# Fitting a minibinder to the ribonuclease VapC

How does a small helical protein cover a surface where greasy side chains lie among charges and exposed backbone? It must bury the hydrophobic parts without leaving polar groups cut off from water and unpaired. That is the problem posed by this site on ribonuclease VapC from Sphingosinicellaceae.

Target sequence: MILLDTGVAINLRDQHEPTRQRLRERSSDPRISIITQVELAAGLHRKDADERRAMRLAVLLRGVTVLPFTVAEAAVYARILAVAGFSRRKLLDRLIAATAVANEVPLATVNPDDFADVPDLEIEDWR

Starting binder, 75 residues: MTKEQKEAGIKAIQEVIDLAEKSDDNDAVIAVAIKHLGHQSPPTQKVLVWLIEKLDAGDVDIPEFRAALENFKAN

Modelled complex:
């Protein structure tokens, strides 16, 4: 089981073949955070979006499990703040990372340095 | 979602919007929204995350936020 960050999920939505191949080799049970789900939904309202993006998002969401944000995730987020300090820039990434840590699963990311300060996070570098 | 979960969601979303309207400190509003997040059902979490993203981007549009709450109440 693996949690995909928003960047990896975007690559899958956009049919980026190296990312699709990496997922096929890794797991048939990909997960995303509810934070990533909302970020992807917000992307449908950008001026460069088209009807194909909405269709591709629907296809992506059928192929993943969306994980909720529970009190366990909130406790992990509080621990990240205690260790690394508050950072507005990292807000959404840290909520996603808290989901991975609370569920005891690796986070797949194309930006592993963005998560280097998260304690107890297993990072899979998907660059 | 149960009736009790929906009522709790309305209350949580309302509190965040009311605080966003009266406060200049978006970080404090975001902290309140995050505190609610773990206690809410997934439909409420989607609205709260959406509010967090708007506040984080500095896109504070109170009429838009209240419209989102009314839509949540209706569905």
């Amino acid at each position: 089981m693996i949690l995909l960050d928003t960047g990896v999920a975007i690559n899958l939505r956009d049919q980026h073949e190296p990312t699709r191949q990496r997922l096929r080799e890794r797991s048939s049970d990909p997960r995303i955070s509810i934070i990533t789900q909302v970020e992807l939904a917000a992307g449908l309202h950008r001026k460069d979006a088209d009807e194909r993006r909405a269709m591709r998002l629907a296809v992506l969401l059928r192929g993943v499990t969306v994980l909720p944000f529970t009190v366990a995730e909130a406790a992990v987020y509080a621990r990240i703040l205690a260790v690394a300090g508050f950072s507005r820039r990292k807000l959404l990434d840290r909520l996603i990372a808290a989901t991975a840590v609370a569920n005891e699963v690796p986070l797949a990311t194309v930006n592993p340095d963005d998560f280097a300060d998260v304690p107890d996070l297993e990072i899979e570098d998907w660059r | 979602m149960t009736k009790e979960q929906k009522e709790a969601g309305i209350k949580a979303i309302q509190e965040v919007i009311d605080l966003a309207e009266k406060s200049d400190d978006n970080d404090a509003v975001i902290a309140v929204a995050i505190k609610h997040l773990g206690h809410q059902s997934p439909p409420t979490q989607k609205v709260l995350v959406w509010l967090i993203e708007k506040l984080d981007a500095g896109d504070v549009d109170i009429p838009e936020f209240r419209a989102a709450l009314e839509n949540f109440k209706a569905n």

Every structure and outcome here is computed, and none has been tested in the laboratory. Each round makes replacements in the template, the best design so far, and is judged against it.

## Round 1: H39W and P42I

Problem: The binder's His39, in helix 2, grazes target Val71, while its Pro42, in helix 3, grazes target Ile34 and Pro68. What do H39W and P42I change?

Solution: The design ranks about the same, so the template stays. Trp39 now rests against target Val71 and Ile42 against Pro68, but binder Lys46 loses its packing on target Val38. The gains and the loss may cancel.

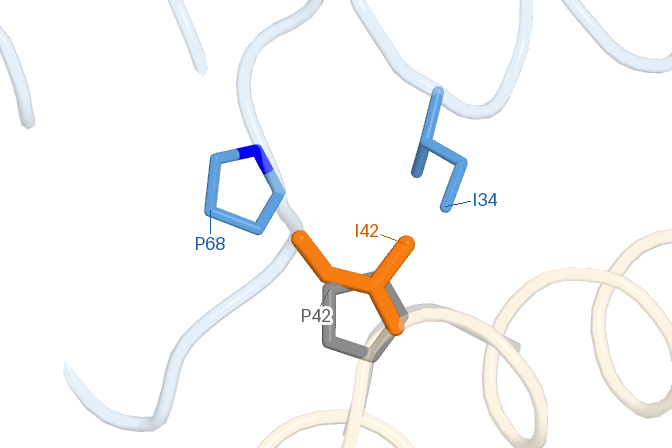
P42I beside target Ile34 and Pro68, with the old side chain gray, the new one orange and target residues blue. The close-ups each come from a single predicted structure, whose polar contacts are dashed; the description keeps to bonds found in a majority of the models.

## Round 2: P42V and Q45K

Problem: Near the lightly engaged Pro42, binder Gln45 lies against target Phe69 and hydrogen-bonds to its backbone. How do P42V and Q45K fare?

Solution: This variant ranks far worse and cannot be placed reliably on the target. Since a similar branched residue at 42 is tolerated in round 1, suspicion falls on Lys45, which puts a charge where a neutral amide meets the backbone.

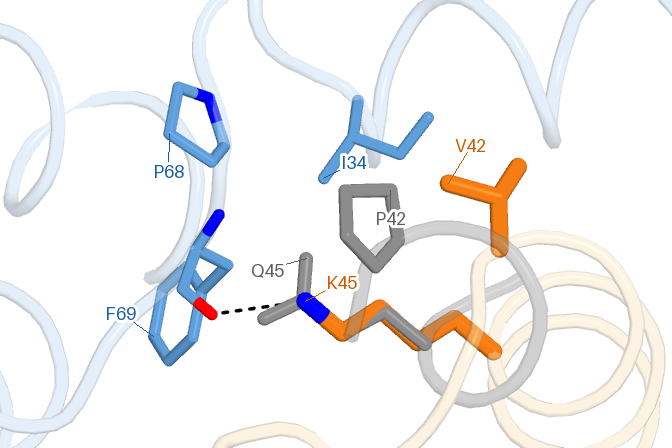
Q45K and P42V with target Ile34, Pro68 and Phe69.

## Round 3: D27G and D56T

Problem: Binder Asp27 and Asp56 both form salt bridges with target Arg88. Asp27 also touches target Phe86, and Asp56 touches Leu91. What follows from D27G and D56T?

Solution: Predicted binding is much worse, and the binder's position becomes uncertain. Removing both acidic partners of Arg88 at once may be costly, and glycine could also loosen helix 2.

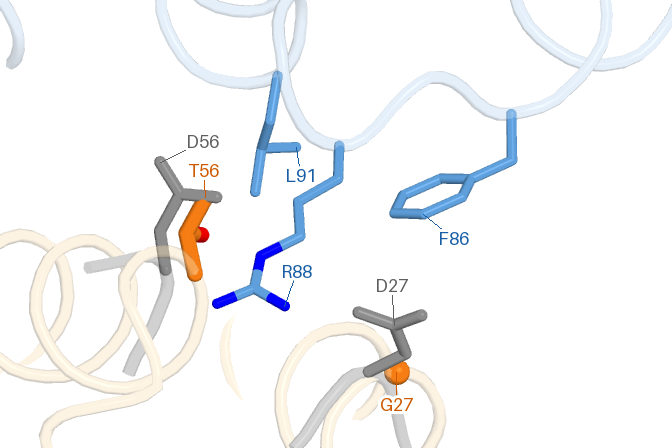
D56T and D27G near target Phe86, Arg88 and Leu91.

## Round 4: V49M and E53K

Problem: In helix 3, Val49 contacts target Ile35 and Val38. Binder Glu53 touches target Val38, Glu39 and Leu92, hydrogen-bonding to the Glu39 backbone despite their like charges. What happens with V49M and E53K?

Solution: The modelled interface deteriorates sharply. Met49 reaches target Leu95 as well, but Lys53 keeps only Leu92, and binder Gln45 stops packing against Phe69. Lost packing seems to outweigh any relief from charge repulsion.

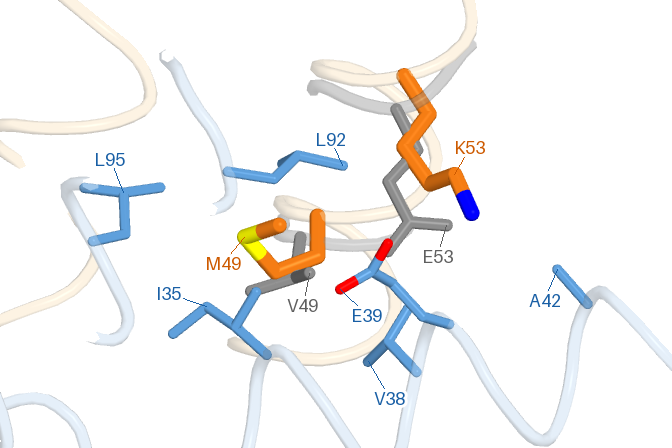
E53K and V49M among target Ile35, Val38, Glu39, Leu92 and Leu95.

## Round 5: H39A and E53D

Problem: Binder His39 only brushes target Val71, whereas Glu53 spans target Val38, Glu39 and Leu92. What comes of shortening both, with H39A and E53D?

Solution: A much weaker binder is expected. Ala39 has no lasting contact, and Asp53 scarcely reaches target Ala42 and Leu92. Aspartate keeps the negative charge while giving up the packing, probably a poor exchange.

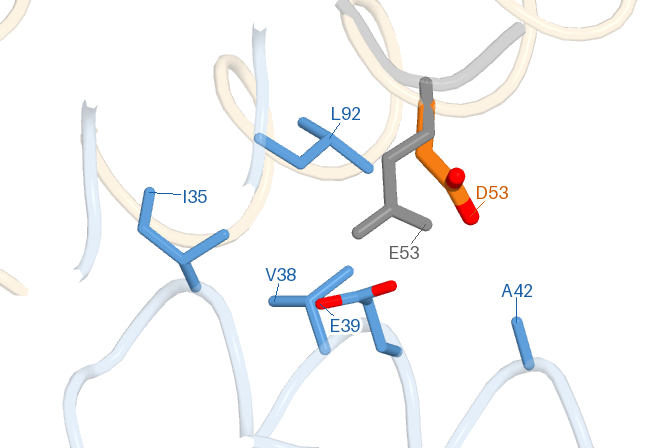
E53D with target Val38, Glu39, Ala42 and Leu92.

## Round 6: I30N and G38F

Problem: Along helix 2, Ile30 leans on target Leu91, and Gly38 shares a backbone-to-backbone hydrogen bond with target Val71. How does the binder respond to I30N and G38F?

Solution: It ranks far below the template, with no dependable binding arrangement. Asparagine is a poor partner for leucine, and the phenyl ring may crowd the backbone around Val71, but these effects cannot be separated.

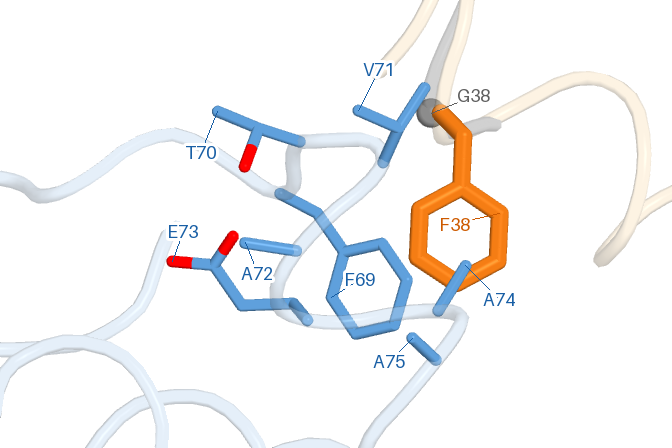
G38F overlaid on the template's pose, near target Phe69, Thr70, Val71 and Ala74.

## Round 7: H39V and P42E

Problem: Binder His39 skims target Val71, and Pro42 skims target Ile34 and Pro68. What is the effect of H39V and P42E?

Solution: The design is predicted to bind far worse. Val39 hardly meets Val71, and Glu42 only grazes target Ile34 and Gln37. Binder Lys46 loses target Val38, and binder Leu55 loses its backbone hydrogen bond to Arg88, suggesting that a change at the margin can disturb helix 3 more widely.

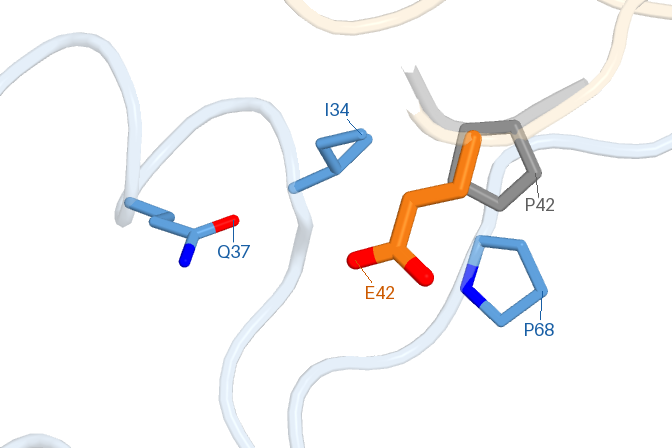
P42E beside target Ile34, Gln37 and Pro68.

## Round 8: D27S and I34T

Problem: Binder Asp27 engages target Phe86 and Arg88, and the binder's own Ile34 sits against target Tyr77. Where do D27S and I34T lead?

Solution: The ranking falls steeply, and no trustworthy complex emerges. Serine cannot form a salt bridge, and threonine offers the aromatic ring less hydrophobic surface, so either replacement could be responsible.

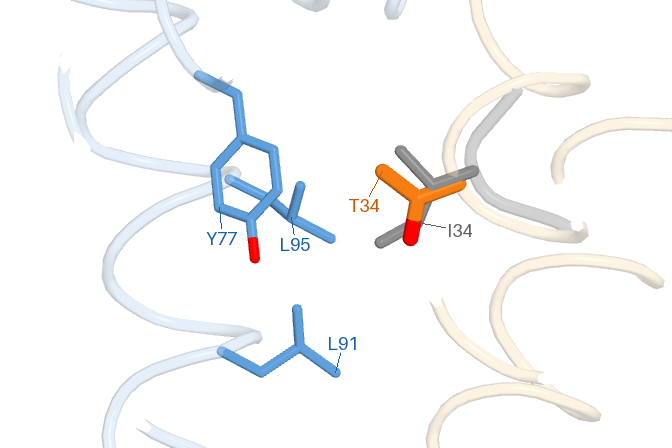
I34T with target Tyr77, Leu91 and Leu95.

## Round 9: I34A and L37H

Problem: A turn apart on helix 2, binder Ile34 and Leu37 cover target Tyr77 and Phe69, respectively. What do I34A and L37H do?

Solution: They give a far weaker predicted binder whose placement is unresolved. Alanine is small and histidine fairly polar, so the two target rings probably lose much of their hydrophobic cover.

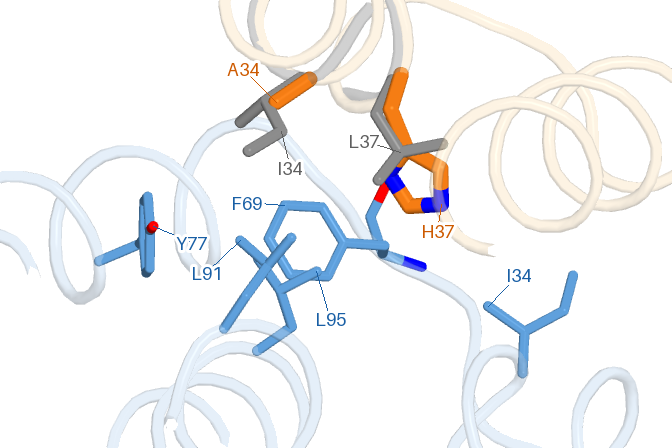
I34A and L37H superimposed on the template's pose, near target Phe69 and Tyr77.

## Round 10: G38F and V49A

Problem: Binder Gly38 bonds to the backbone of target Val71, and Val49 nestles against target Ile35 and Val38. How does G38F fare alongside V49A?

Solution: The pair ranks far worse, leaving the contacts too uncertain to read. Both designs containing Phe38 fare badly, which casts doubt on that ring, although trimming Val49 may contribute here.

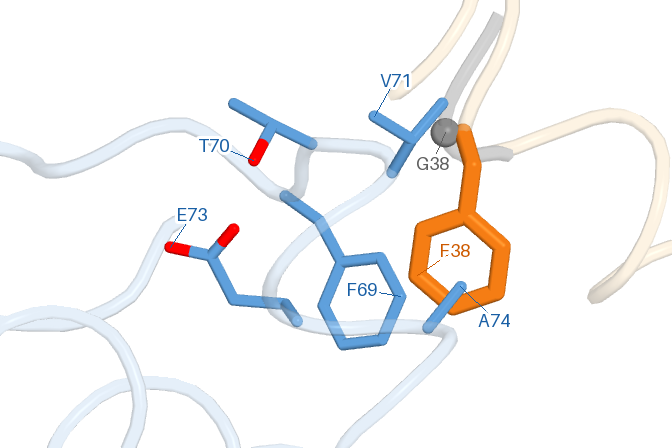
G38F laid onto the template's pose, beside target Phe69, Thr70, Val71 and Ala74.

## Round 11: K46L and V49A

Problem: Binder Lys46 lies across target Ile34 and Val38, next to the contact of Val49 with target Ile35 and Val38. What results from K46L and V49A?

Solution: The modelled interface deteriorates. Leu46 touches target Ile34 and Gln37, Ala49 keeps only Val38, and binder Glu53 loses target Glu39 and Leu92. Thinner packing along helix 3 is the likely cause. The decline is milder than in round 10, further implicating Phe38 there.

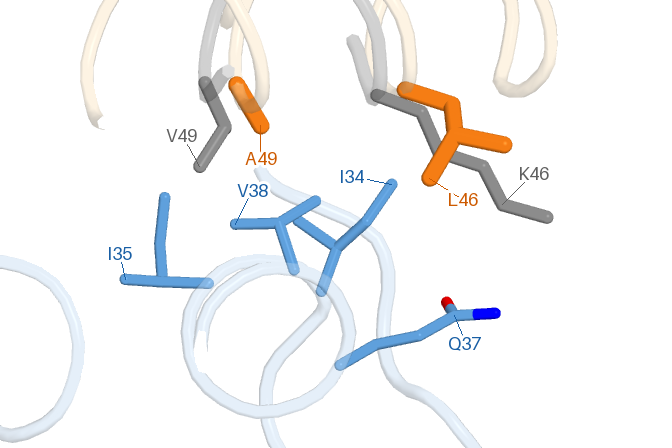
K46L and V49A against target Ile34, Ile35, Gln37 and Val38.

## Round 12: I34N and E53M

Problem: Binder Ile34 meets target Tyr77, while Glu53 meets target Val38, Glu39 and Leu92. How does a design with I34N and E53M compare?

Solution: It is expected to bind much more weakly. Both new side chains retain those packing partners, though the hydrogen bond to Glu39 goes and binder Asp56 loses target Leu91. These contacts explain the size of the drop poorly; burying polar Asn34 may add a cost.

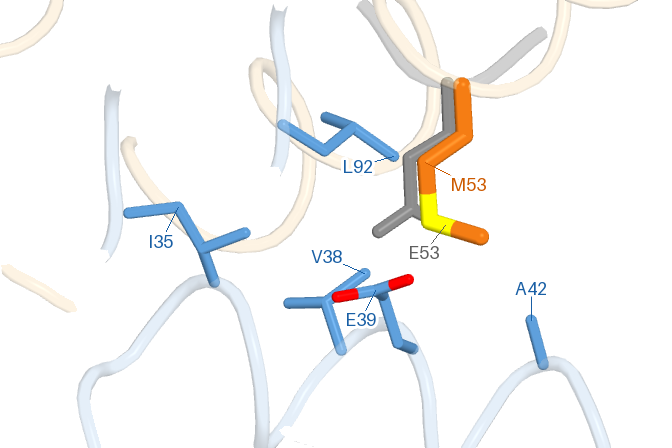
E53M among target Ile35, Val38, Glu39 and Leu92.

## Round 13: L37N and G38N

Problem: Binder Leu37 presses on target Phe69, and neighbouring Gly38 hydrogen-bonds to target Val71. What if L37N and G38N put amides at both positions?

Solution: The variant ranks far worse and finds no convincing seat on the target. As in round 9, a polar residue replaces the leucine facing Phe69, a plausible cause, though Asn38 may share the blame.

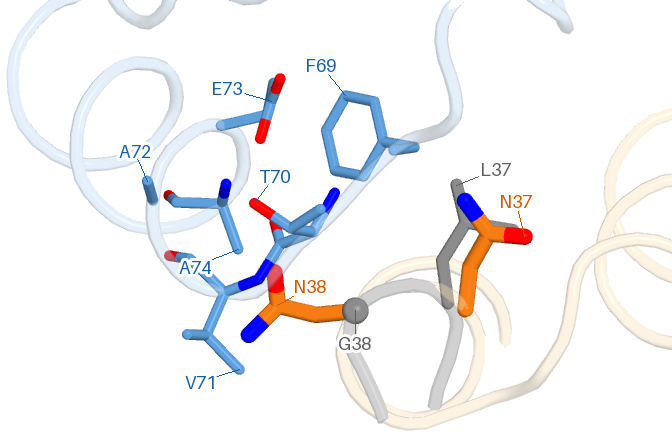
G38N and L37N overlaid on the template's pose, near target Phe69, Thr70 and Val71.

## Round 14: Q45E and D56L

Problem: Binder Gln45 hydrogen-bonds to the backbone of target Phe69, and Asp56 pairs with target Arg88 while touching Leu91. What do Q45E and D56L bring?

Solution: Predicted binding is far worse, with no well-defined complex. Glutamate lacks glutamine's hydrogen-bond donor, and leucine offers Arg88 no polar partner, so helix 3 may lose its hold in both places.

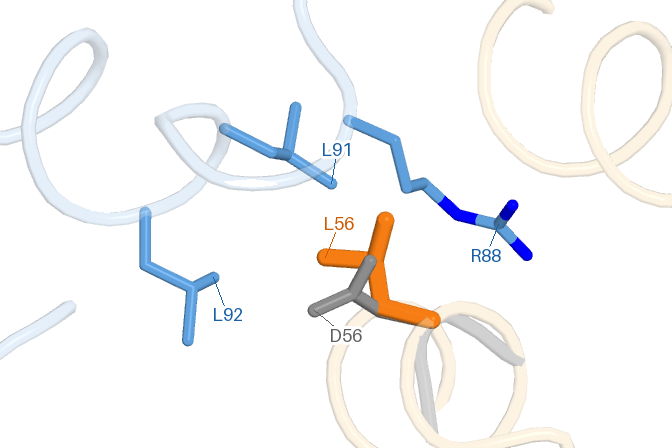
D56L superimposed on the template's pose, with target Arg88, Leu91 and Leu92.

## Round 15: N26Y and G38L

Problem: Early in helix 2, Asn26 just reaches target Arg88, and further along Gly38 bonds to target Val71. How do the bulkier N26Y and G38L behave?

Solution: Together they rank much worse, and the binder's orientation is in doubt. Like phenylalanine, leucine may be an awkward shape beside the target backbone, but the tyrosine could also interfere.

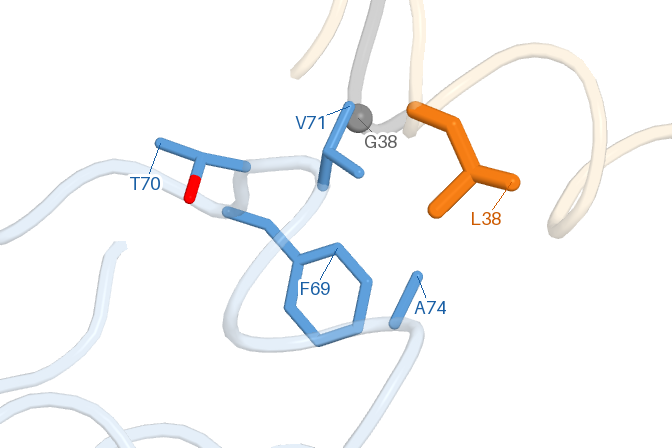
G38L beside target Phe69, Thr70, Val71 and Ala74.

## Round 16: N26W and Q45M

Problem: Binder Asn26 has only a glancing contact with target Arg88, whereas Gln45 both packs and hydrogen-bonds at target Phe69. What happens with N26W and Q45M?

Solution: A far weaker binder is predicted, without a reliable docking position. Methionine resembles glutamine in size but cannot donate its hydrogen bond. That loss may matter, as may the bulk of Trp26.

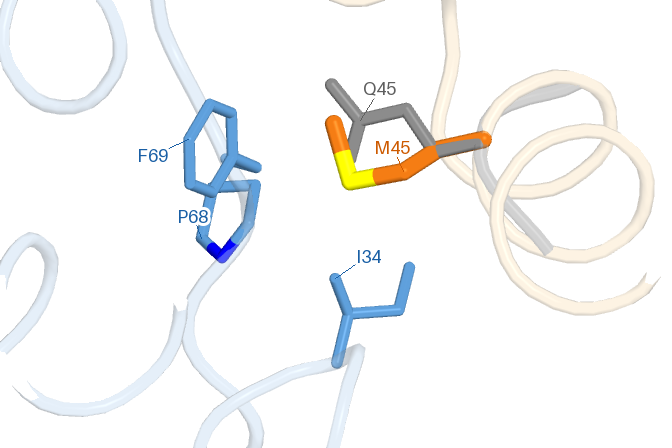
Q45M laid onto the template's pose, near target Ile34, Pro68 and Phe69.

## Round 17: G38E and D56E

Problem: Binder Gly38 meets target Val71 through its backbone, and Asp56 touches target Leu91 and forms a salt bridge with Arg88. What is the effect of G38E and D56E?

Solution: The modelled interface improves, and this design becomes the template. Glu38 packs against target Thr70, Val71 and Ala74 in place of the backbone bond. Glu56 still touches Arg88 and Leu91, though its salt bridge disappears, as does binder Leu55's hydrogen bond to Arg88.

The added packing at 38 plausibly outweighs these losses. Glutamate branches further from the backbone than phenylalanine, leucine or asparagine, so it may lie along the target with its charge in water. Neither replacement is tested alone, however.

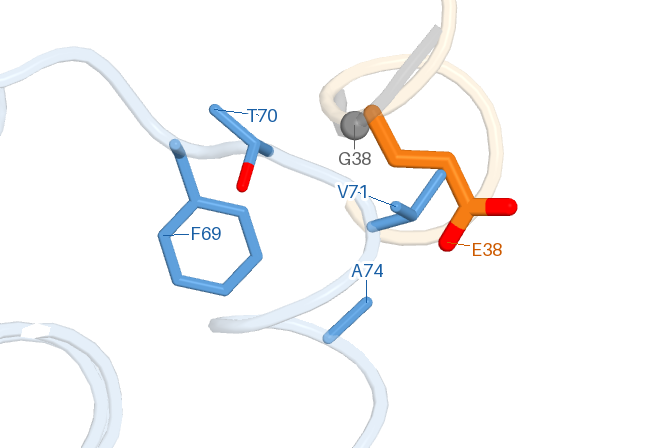
G38E with target Phe69, Thr70, Val71 and Ala74.

## Round 18: E53I and E56N

Problem: In the new template, Glu53 contacts target Val38, Leu92 and the like-charged Glu39, while Glu56 rests on target Arg88 and Leu91. How do E53I and E56N fare?

Solution: The design is predicted to bind better, and both replacements are kept. Ile53 retains the same packing partners without placing an acid beside Glu39. Asn56 keeps its contacts and adds a hydrogen bond to the Arg88 backbone. Reduced repulsion, the new bond or both could account for the gain.

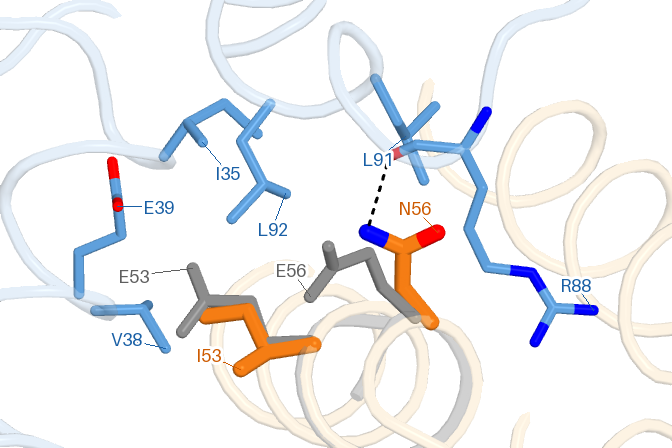
E53I and E56N among target Val38, Glu39, Arg88, Leu91 and Leu92.

## What this target wants from a binder

The best design comes from round 18 and differs from the start by G38E, E53I and D56N. It ranks far better than the starting binder, and its interface is predicted with confidence.

Final sequence: MTKEQKEAGIKAIQEVIDLAEKSDDNDAVIAVAIKHLEHQSPPTQKVLVWLIIKLNAGDVDIPEFRAALENFKAN

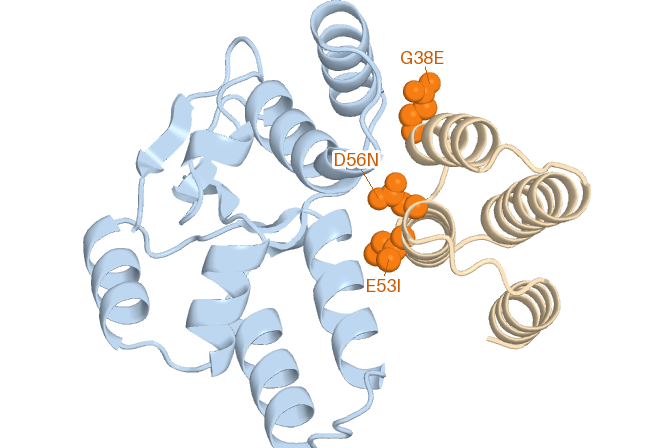
The final complex, with the target pale blue, the binder pale orange and side chains that differ from the start as orange spheres.

Because replacements come in pairs, preferences at single positions are inferences. On binder helix 2, the predictions favor hydrophobic Ile30, Ile34 and Leu37 against target Leu91, Tyr77 and Phe69. Flanking this stripe, Asp27 supplies an acid for target Arg88, and Glu38 lays a flexible side chain against target Val71 and Ala74.

On helix 3, they favor neutral amides at 45 and 56, bonding to the backbone of target Phe69 and Arg88. Between these, Lys46, Val49 and Ile53 provide aliphatic surface for target Ile34, Ile35, Val38 and Leu92, with no like charge beside Glu39.

The predictions argue against small or polar residues in the helix 2 stripe, phenylalanine or leucine at 38, aromatics at 26, and lysine or aspartate at 53. They also discourage giving up Asp27 or Gln45, or thinning the packing at 46 and 49. Extra hydrophobic bulk at binder positions 39 and 42 brings no clear gain.